# Reading a nanobody interface with glutathione S-transferase

Target, glutathione S-transferase: MTDLFAYKILTKDQYDQLKADGAFKGAPVDLADGYIHMSTREQAAETAARHFAGQDHLVMLMVDLAPFGDALKWEESRGGALFPHLYGELPLSAVAGKVILRLDEQGRHLFPAGF

Starting nanobody binder, numbered sequentially rather than by an antibody scheme: QLQLVESGGGLVQAGGSLRLSCTASGSADNMGWFRQGPGKEREFVAVIYFDDGSTYYVDSVKGRFTISRDNAKNTLYLQMNSLKSEDTAVYYCAAIVIENLRPERYWGKGTRVTVSS

All structures and outcomes here are computed predictions, not experimental measurements.

## Binder position 30 and the target backbone

Q: What's the verdict on p.Asn30Lys in the starting binder?

A: Unfavourable, with weaker predicted binding. Binder Asn30 hydrogen-bonds to the backbone of target Ala96, on a strand. Lysine bonds to the backbone of target Ser93 and Val95 instead, and binder Tyr56 loses touch with target Gly22. The short amide may simply fit this spacing better. The starting design remains the current lead.

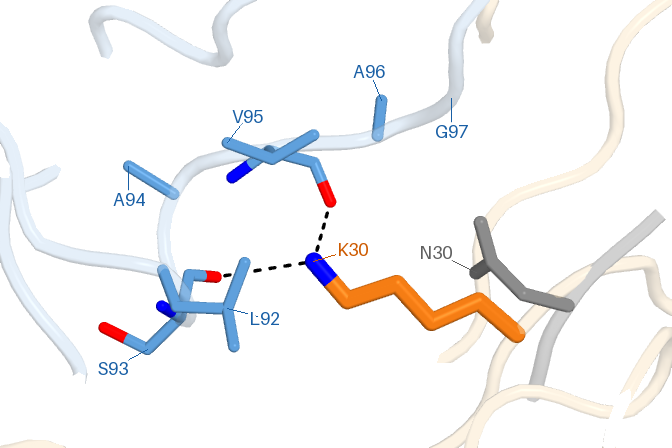
Binder p.Asn30Lys beside target Ser93, Val95 and Ala96, with the old side chain gray, the new one orange and target residues blue. Throughout, dashed lines are the polar contacts of just the one model drawn; only those that persist from model to model count as bonds in the text.

## The binder's long loop and its surroundings

Q: Statement: p.Leu101Tyr with p.Pro103Ala would impair recognition of the target. True?

A: True; predicted recognition is severely impaired. Binder Leu101 nestles among target Met62, Val99, Pro112 and Phe115, while its backbone hydrogen-bonds to target Tyr7 and Arg41. Binder Pro103 rests on target Phe5, Met62 and Ala96. The mutant cannot be placed reliably. Tyrosine may crowd this hydrophobic patch and alanine may loosen the loop, but their effects cannot be separated.

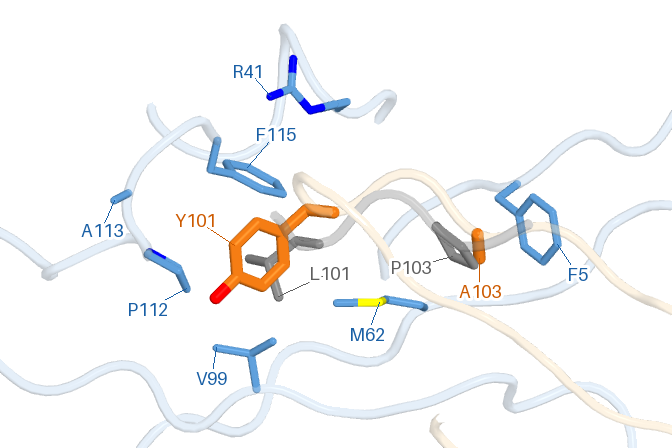
Binder p.Leu101Tyr and p.Pro103Ala with target Phe5, Met62, Val99, Pro112 and Phe115.

Q: Does p.Leu101Arg damage binding to the target?

A: It does; predicted binding suffers badly. No dependable bound arrangement emerges. Since this substitution stands alone, position 101 is clearly sensitive, probably because a long, charged side chain is a poor match for leucine's nonpolar neighbours.

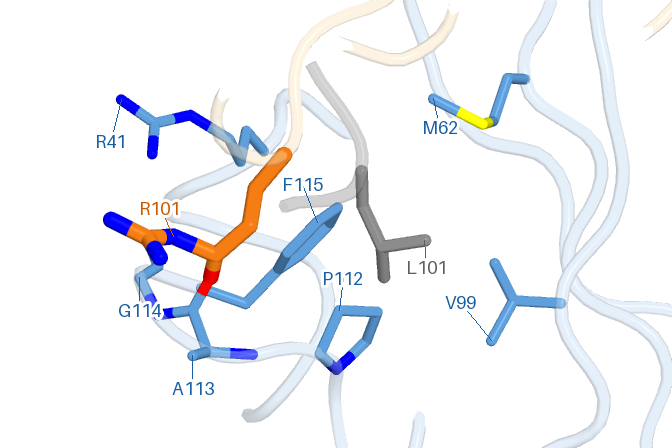
Binder p.Leu101Arg with target Arg41, Met62, Val99 and Phe115.

Q: Would a mutant with p.Arg102Phe and p.Pro103Leu be preferred over the current lead?

A: No, the lead is predicted to bind far better. Binder Arg102 lies against target Arg41, bringing two positive charges together. Phenylalanine removes one charge, yet the mutant finds no convincing fit. The added ring, the loss of proline's backbone restraint, or both could be responsible.

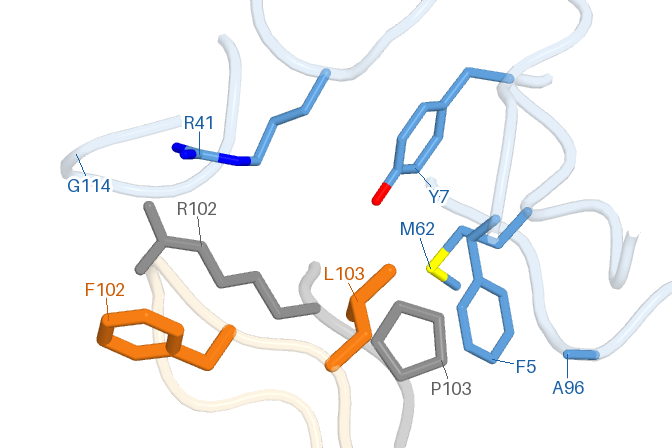
Binder p.Arg102Phe and p.Pro103Leu with target Phe5, Tyr7, Arg41 and Met62.

Q: What's the verdict on p.Leu101Phe?

A: Unfavourable: modelled binding weakens. The backbone bonds to target Tyr7 and Arg41 survive, but phenylalanine packs only against target Pro112, giving up Met62, Val99 and Phe115. Binder Arg105 also stops packing against target Asp64. Hydrophobicity alone seems insufficient, as the flat ring does not reproduce branched leucine's fit.

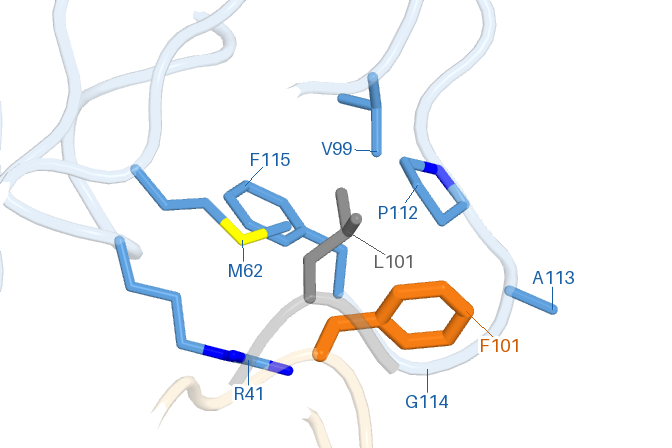
Binder p.Leu101Phe with target Met62, Val99, Pro112 and Phe115.

Q: Statement: p.Asp52Met with p.Leu101Pro would impair recognition. True?

A: True, and the predicted loss is large. The mutant's placement is uncertain. Methionine cannot keep binder Asp52's salt bridge to target Lys98, while proline lacks both leucine's reach and a backbone hydrogen-bond donor. Either change could contribute.

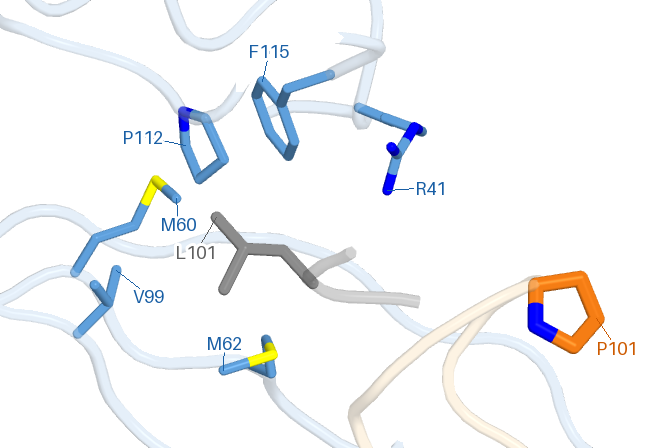
Binder p.Leu101Pro, laid onto the earlier design's pose, with target Arg41, Met62, Val99 and Phe115.

## Along the target's strands and neighbouring helix

Q: Does p.Ile98Leu damage binding?

A: It doesn't; predicted binding is about the same. Isoleucine and leucine both lean on target Met62, suggesting that this contact tolerates different branching in a similarly sized hydrocarbon. With no clear gain, the lead keeps Ile98.

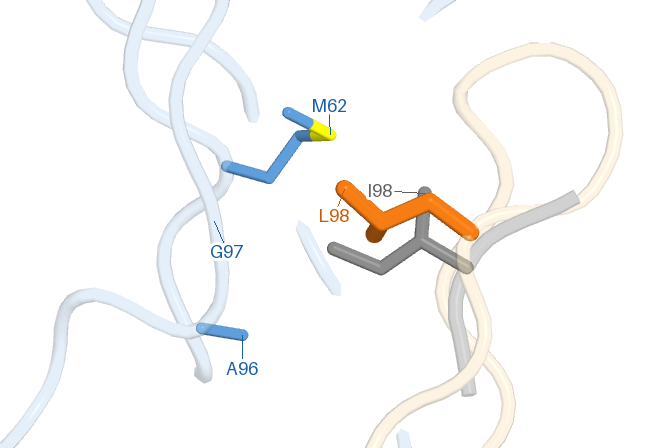
Binder p.Ile98Leu with target Met62, Ala96 and Gly97.

Q: Would a mutant with p.Tyr56Phe and p.Ile96Tyr be preferred over the current lead?

A: Yes, it is predicted to bind better, and both substitutions carry forward. Binder Ile96 touches only target Ala96. Tyrosine keeps that contact, reaches target Phe5 and Asp64, and hydrogen-bonds to the aspartate. Meanwhile, binder Phe56 retains target Gly22 and Leu92 but loses Ser93, and binder Arg105 stops packing against target Asp64. The new tyrosine's ring and hydroxyl offer a plausible explanation, although this pair does not isolate their effect.

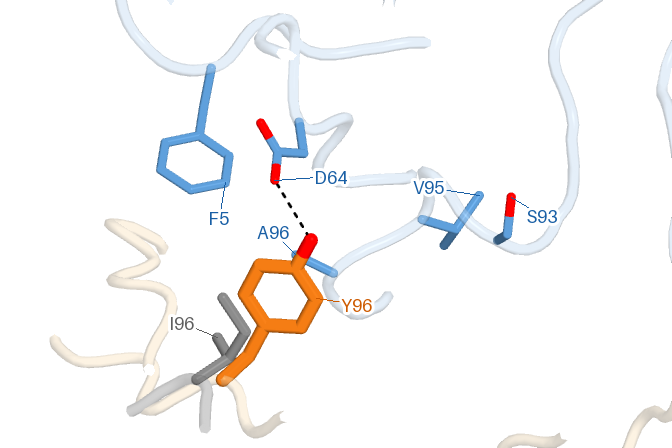
Binder p.Ile96Tyr with target Phe5, Asp64 and Ala96.

Q: What's the verdict on p.Ile98His with p.Arg102Gln?

A: Strongly unfavourable, with much weaker predicted binding. There is no trustworthy complex to inspect. Histidine puts a polar ring where isoleucine meets target Met62, and glutamine removes the positive charge beside target Arg41. Disturbed hydrophobic packing is a possible cause, but this mutant alone cannot assign blame.

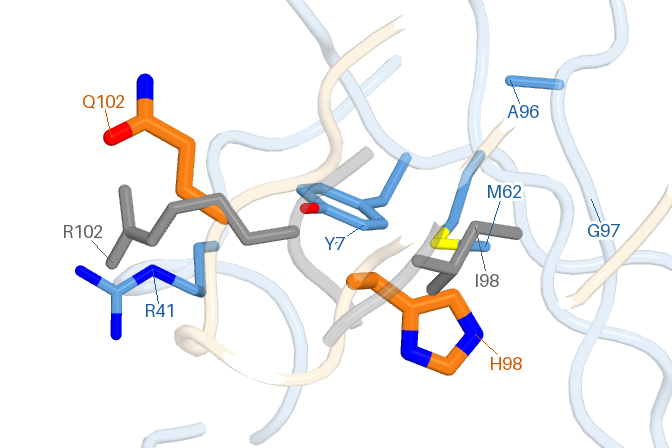
Binder p.Ile98His and p.Arg102Gln with target Tyr7, Arg41 and Met62.

Q: Statement: p.Tyr49Phe would impair recognition. True?

A: Not true; recognition is predicted to improve, and this mutant becomes the current lead. Binder Tyr49 hydrogen-bonds to the backbone of target Leu92 and Val95 and packs against that leucine. Phenylalanine gives up the bonds but packs against both residues. Perhaps the hydroxyl's bonds do not repay the cost of taking it out of water.

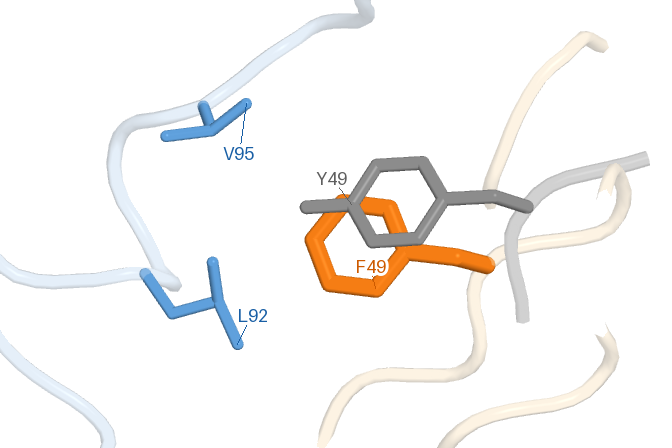
Binder p.Tyr49Phe with target Leu92 and Val95.

## Around target Phe5 and Met62

Q: Does p.Asn100Val with p.Pro103Tyr damage binding?

A: It does; computed binding falls sharply. In the lead, binder Asn100 bonds through its backbone to target Arg41, whereas the mutant has no well-defined position. Branched valine could distort that stretch of loop, and tyrosine may be too large for proline's seat on the target strands.

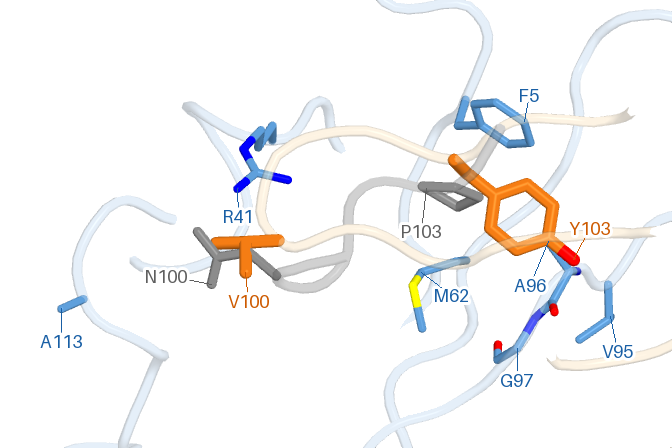
Binder p.Asn100Val and p.Pro103Tyr, laid onto the earlier design's pose, with target Phe5, Arg41, Met62 and Ala96.

Q: Would a mutant with p.Phe49Pro and p.Pro103Ile be preferred over the current lead?

A: No, the lead is expected to bind much better. The mutant gives up the ring that contacts target Leu92 and Val95, along with the proline facing target Phe5, Met62 and Ala96. Its own contacts are unresolved. Adding one proline and removing another could disturb the binder's backbone at both sites.

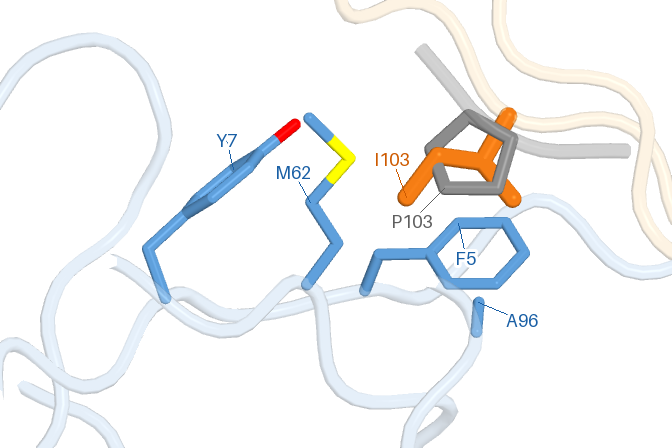
Binder p.Pro103Ile with target Phe5, Tyr7, Met62 and Ala96.

Q: What's the verdict on p.Tyr96Met with p.Pro103Val?

A: Very unfavourable: predicted binding is far weaker. Both replacements are hydrophobic, yet no reliable fit results. Methionine cannot reproduce tyrosine's hydrogen bond to target Asp64, and valine lacks proline's ring. Both original residues touch target Phe5 and Ala96, so the pair may undermine one patch from two sides.

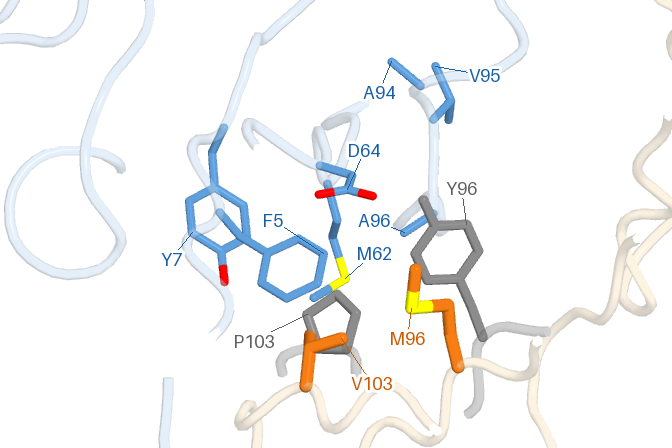
Binder p.Tyr96Met and p.Pro103Val with target Phe5, Met62, Asp64 and Ala96.

## Polar contacts and nearby aromatic rings

Q: Statement: p.Asn30Asp with p.Asp51Leu would impair recognition. True?

A: True; modelled recognition is greatly impaired. The binder adopts a different pose. Its residue 30 trades the backbone bond with target Ala96 for packing against target Leu4 and Phe5. Binder Asp51's salt bridge to target Lys98 disappears, and leucine finds no lasting partner. The original polar contacts may help orient the binder.

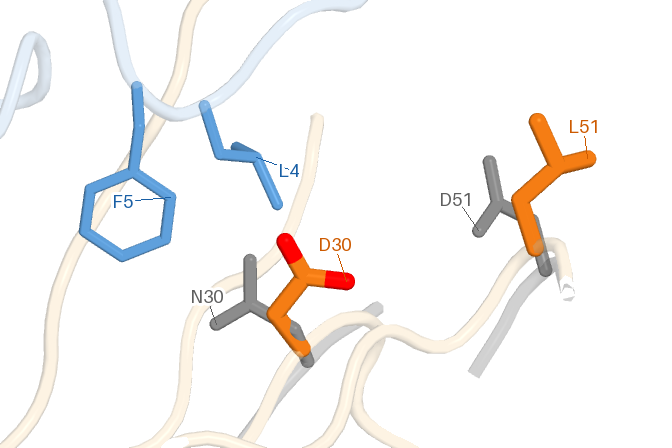
Binder p.Asn30Asp and p.Asp51Leu, with the old binder laid onto the new pose, and target Leu4 and Phe5.

Q: Does p.Asp52Gln with p.Tyr96Trp damage binding?

A: It does; predicted binding suffers heavily. The mutant does not dock convincingly. Binder Asp52 has no persistent target contact in the current lead, so suspicion falls on tryptophan, whose larger ring may not fit against target Phe5 and Asp64. An effect of the lost negative charge remains possible.

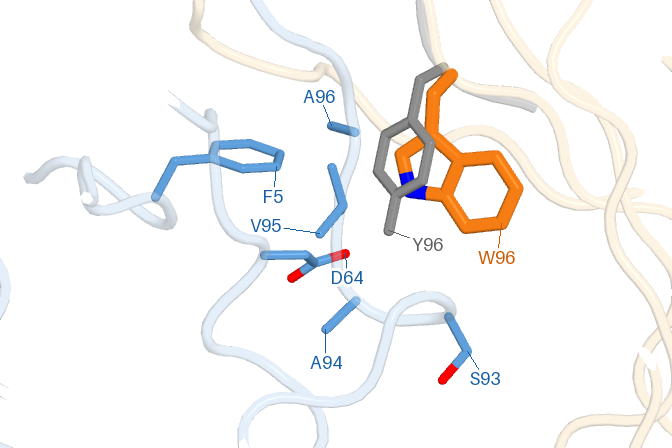
Binder p.Tyr96Trp, laid onto the earlier design's pose, with target Phe5, Asp64 and Ala96.

Q: Would a mutant with p.Tyr96Arg and p.Arg102Gln be preferred over the current lead?

A: No, the lead is predicted to bind far better. Arginine at binder position 96 could in principle pair with target Asp64, but no credible complex supports that idea. Losing tyrosine's aromatic packing may outweigh any attraction, though the accompanying glutamine complicates the reading.

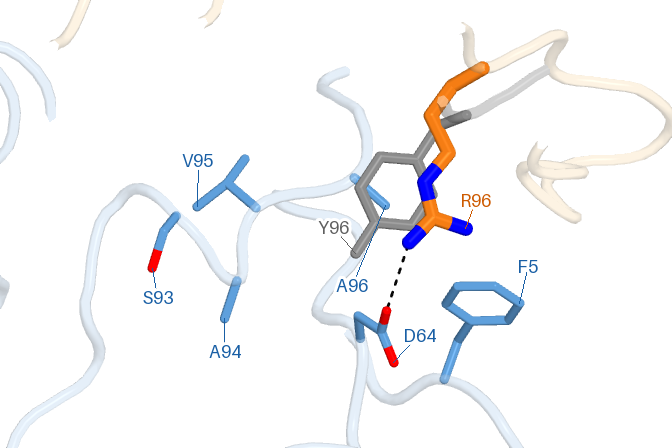
Binder p.Tyr96Arg with target Phe5, Asp64 and Ala96.

Q: What's the verdict on p.Asn30Leu with p.Tyr96Ile?

A: Unfavourable, with a steep drop in predicted binding. Leucine's side chain cannot hydrogen-bond to the backbone of target Ala96, isoleucine's cannot bond to target Asp64, and where the mutant sits is unclear. Because the starting binder docks with Ile96, the loss of a defined pose probably involves Leu30 or the combination.

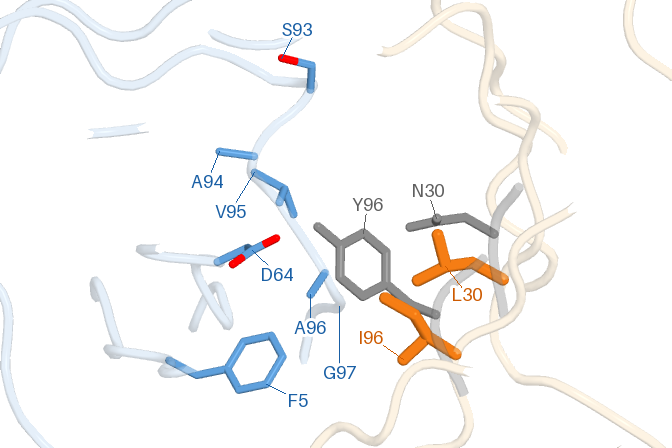
Binder p.Asn30Leu and p.Tyr96Ile with target Phe5, Asp64, Val95 and Ala96.

Q: Statement: p.Phe49Tyr with p.Tyr96Ile would impair recognition. True?

A: True, predicted recognition is impaired. Both substitutions restore starting residues. Binder Tyr49 exchanges packing against target Leu92 and Val95 for a bond to that valine's backbone. Binder Ile96 keeps target Ala96 but loses Phe5 and Asp64. The result is consistent with broader packing being useful at these sites.

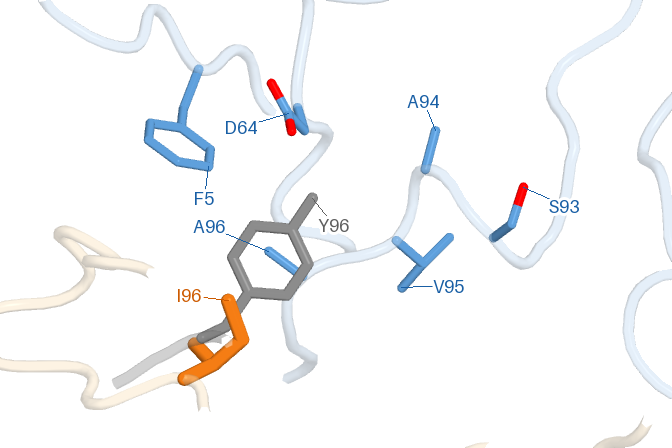
Binder p.Tyr96Ile with target Phe5, Asp64 and Ala96.

Q: Does p.Phe56Tyr with p.Arg102Gln damage binding?

A: It doesn't; predicted binding improves, and both substitutions enter the lead. Binder Phe56 touches target Lys19, Gly22 and Leu92, whereas tyrosine keeps only Gly22 and Leu92. Binder Gln102 just grazes target Phe5, Tyr7 and Arg41, and binder Leu101 loses its backbone bond to that arginine. Added contacts hardly explain the gain, but relief of repulsion between binder Arg102 and target Arg41 might. Neither substitution is isolated. Still, glutamine's acceptance here suggests that its earlier partners, binder His98 and Arg96, account for those mutants' losses.

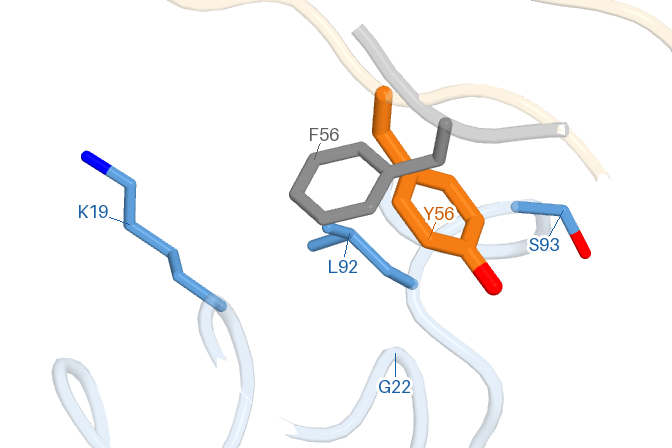
Binder p.Phe56Tyr with target Lys19, Gly22, Leu92 and Ser93.

## The whole interface

The best design overall: QLQLVESGGGLVQAGGSLRLSCTASGSADNMGWFRQGPGKEREFVAVIFFDDGSTYYVDSVKGRFTISRDNAKNTLYLQMNSLKSEDTAVYYCAAYVIENLQPERYWGKGTRVTVSS

It carries p.Tyr49Phe, p.Ile96Tyr and p.Arg102Gln, with position 56 back to tyrosine. Its interface is confidently modelled, and it is predicted to bind far better than the starting nanobody.

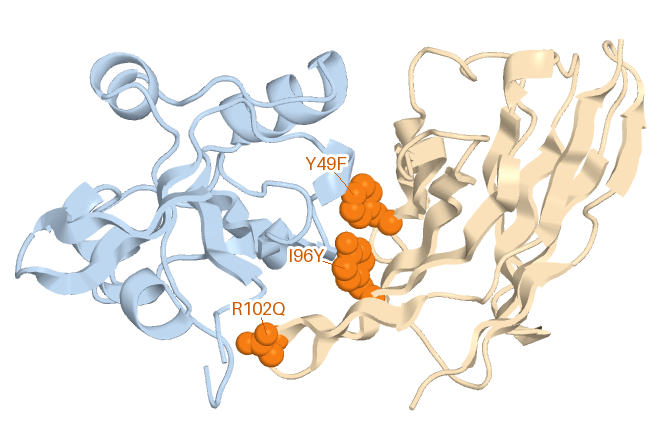
The final complex, with the target pale blue, the binder pale orange and side chains that differ from the start as orange spheres.

The predictions favour a closely fitted hydrophobic loop over the target's strands. Binder position 101 prefers leucine against target Met62, Val99, Pro112 and Phe115, and binder position 98 accepts isoleucine or leucine. Binder Pro103 is worth keeping, since every mutant replacing it fares far worse, although each carries a second substitution.

Around that core, the favoured binder has Tyr96 to combine packing with a bond to target Asp64, Phe49 against target Leu92 and Val95, and Tyr56 against target Gly22 and Leu92. Neutral Gln102 replaces the binder's positive charge near target Arg41. The supporting polar contacts remain: binder Asn30 bonds to target Ala96, binder Asn100 to target Arg41 and Gly114, binder Asp51 and Asp52 pair with target Lys98, and binder Arg105 with target Asp64.

In the binder, the predictions discourage aromatic or positively charged side chains at 101, a hydroxyl on the ring at 49 and lysine at 30. More tentatively, they argue against replacing Tyr96 or Pro103, placing a polar ring at 98, removing the acid at 51 or keeping a positive charge at 102.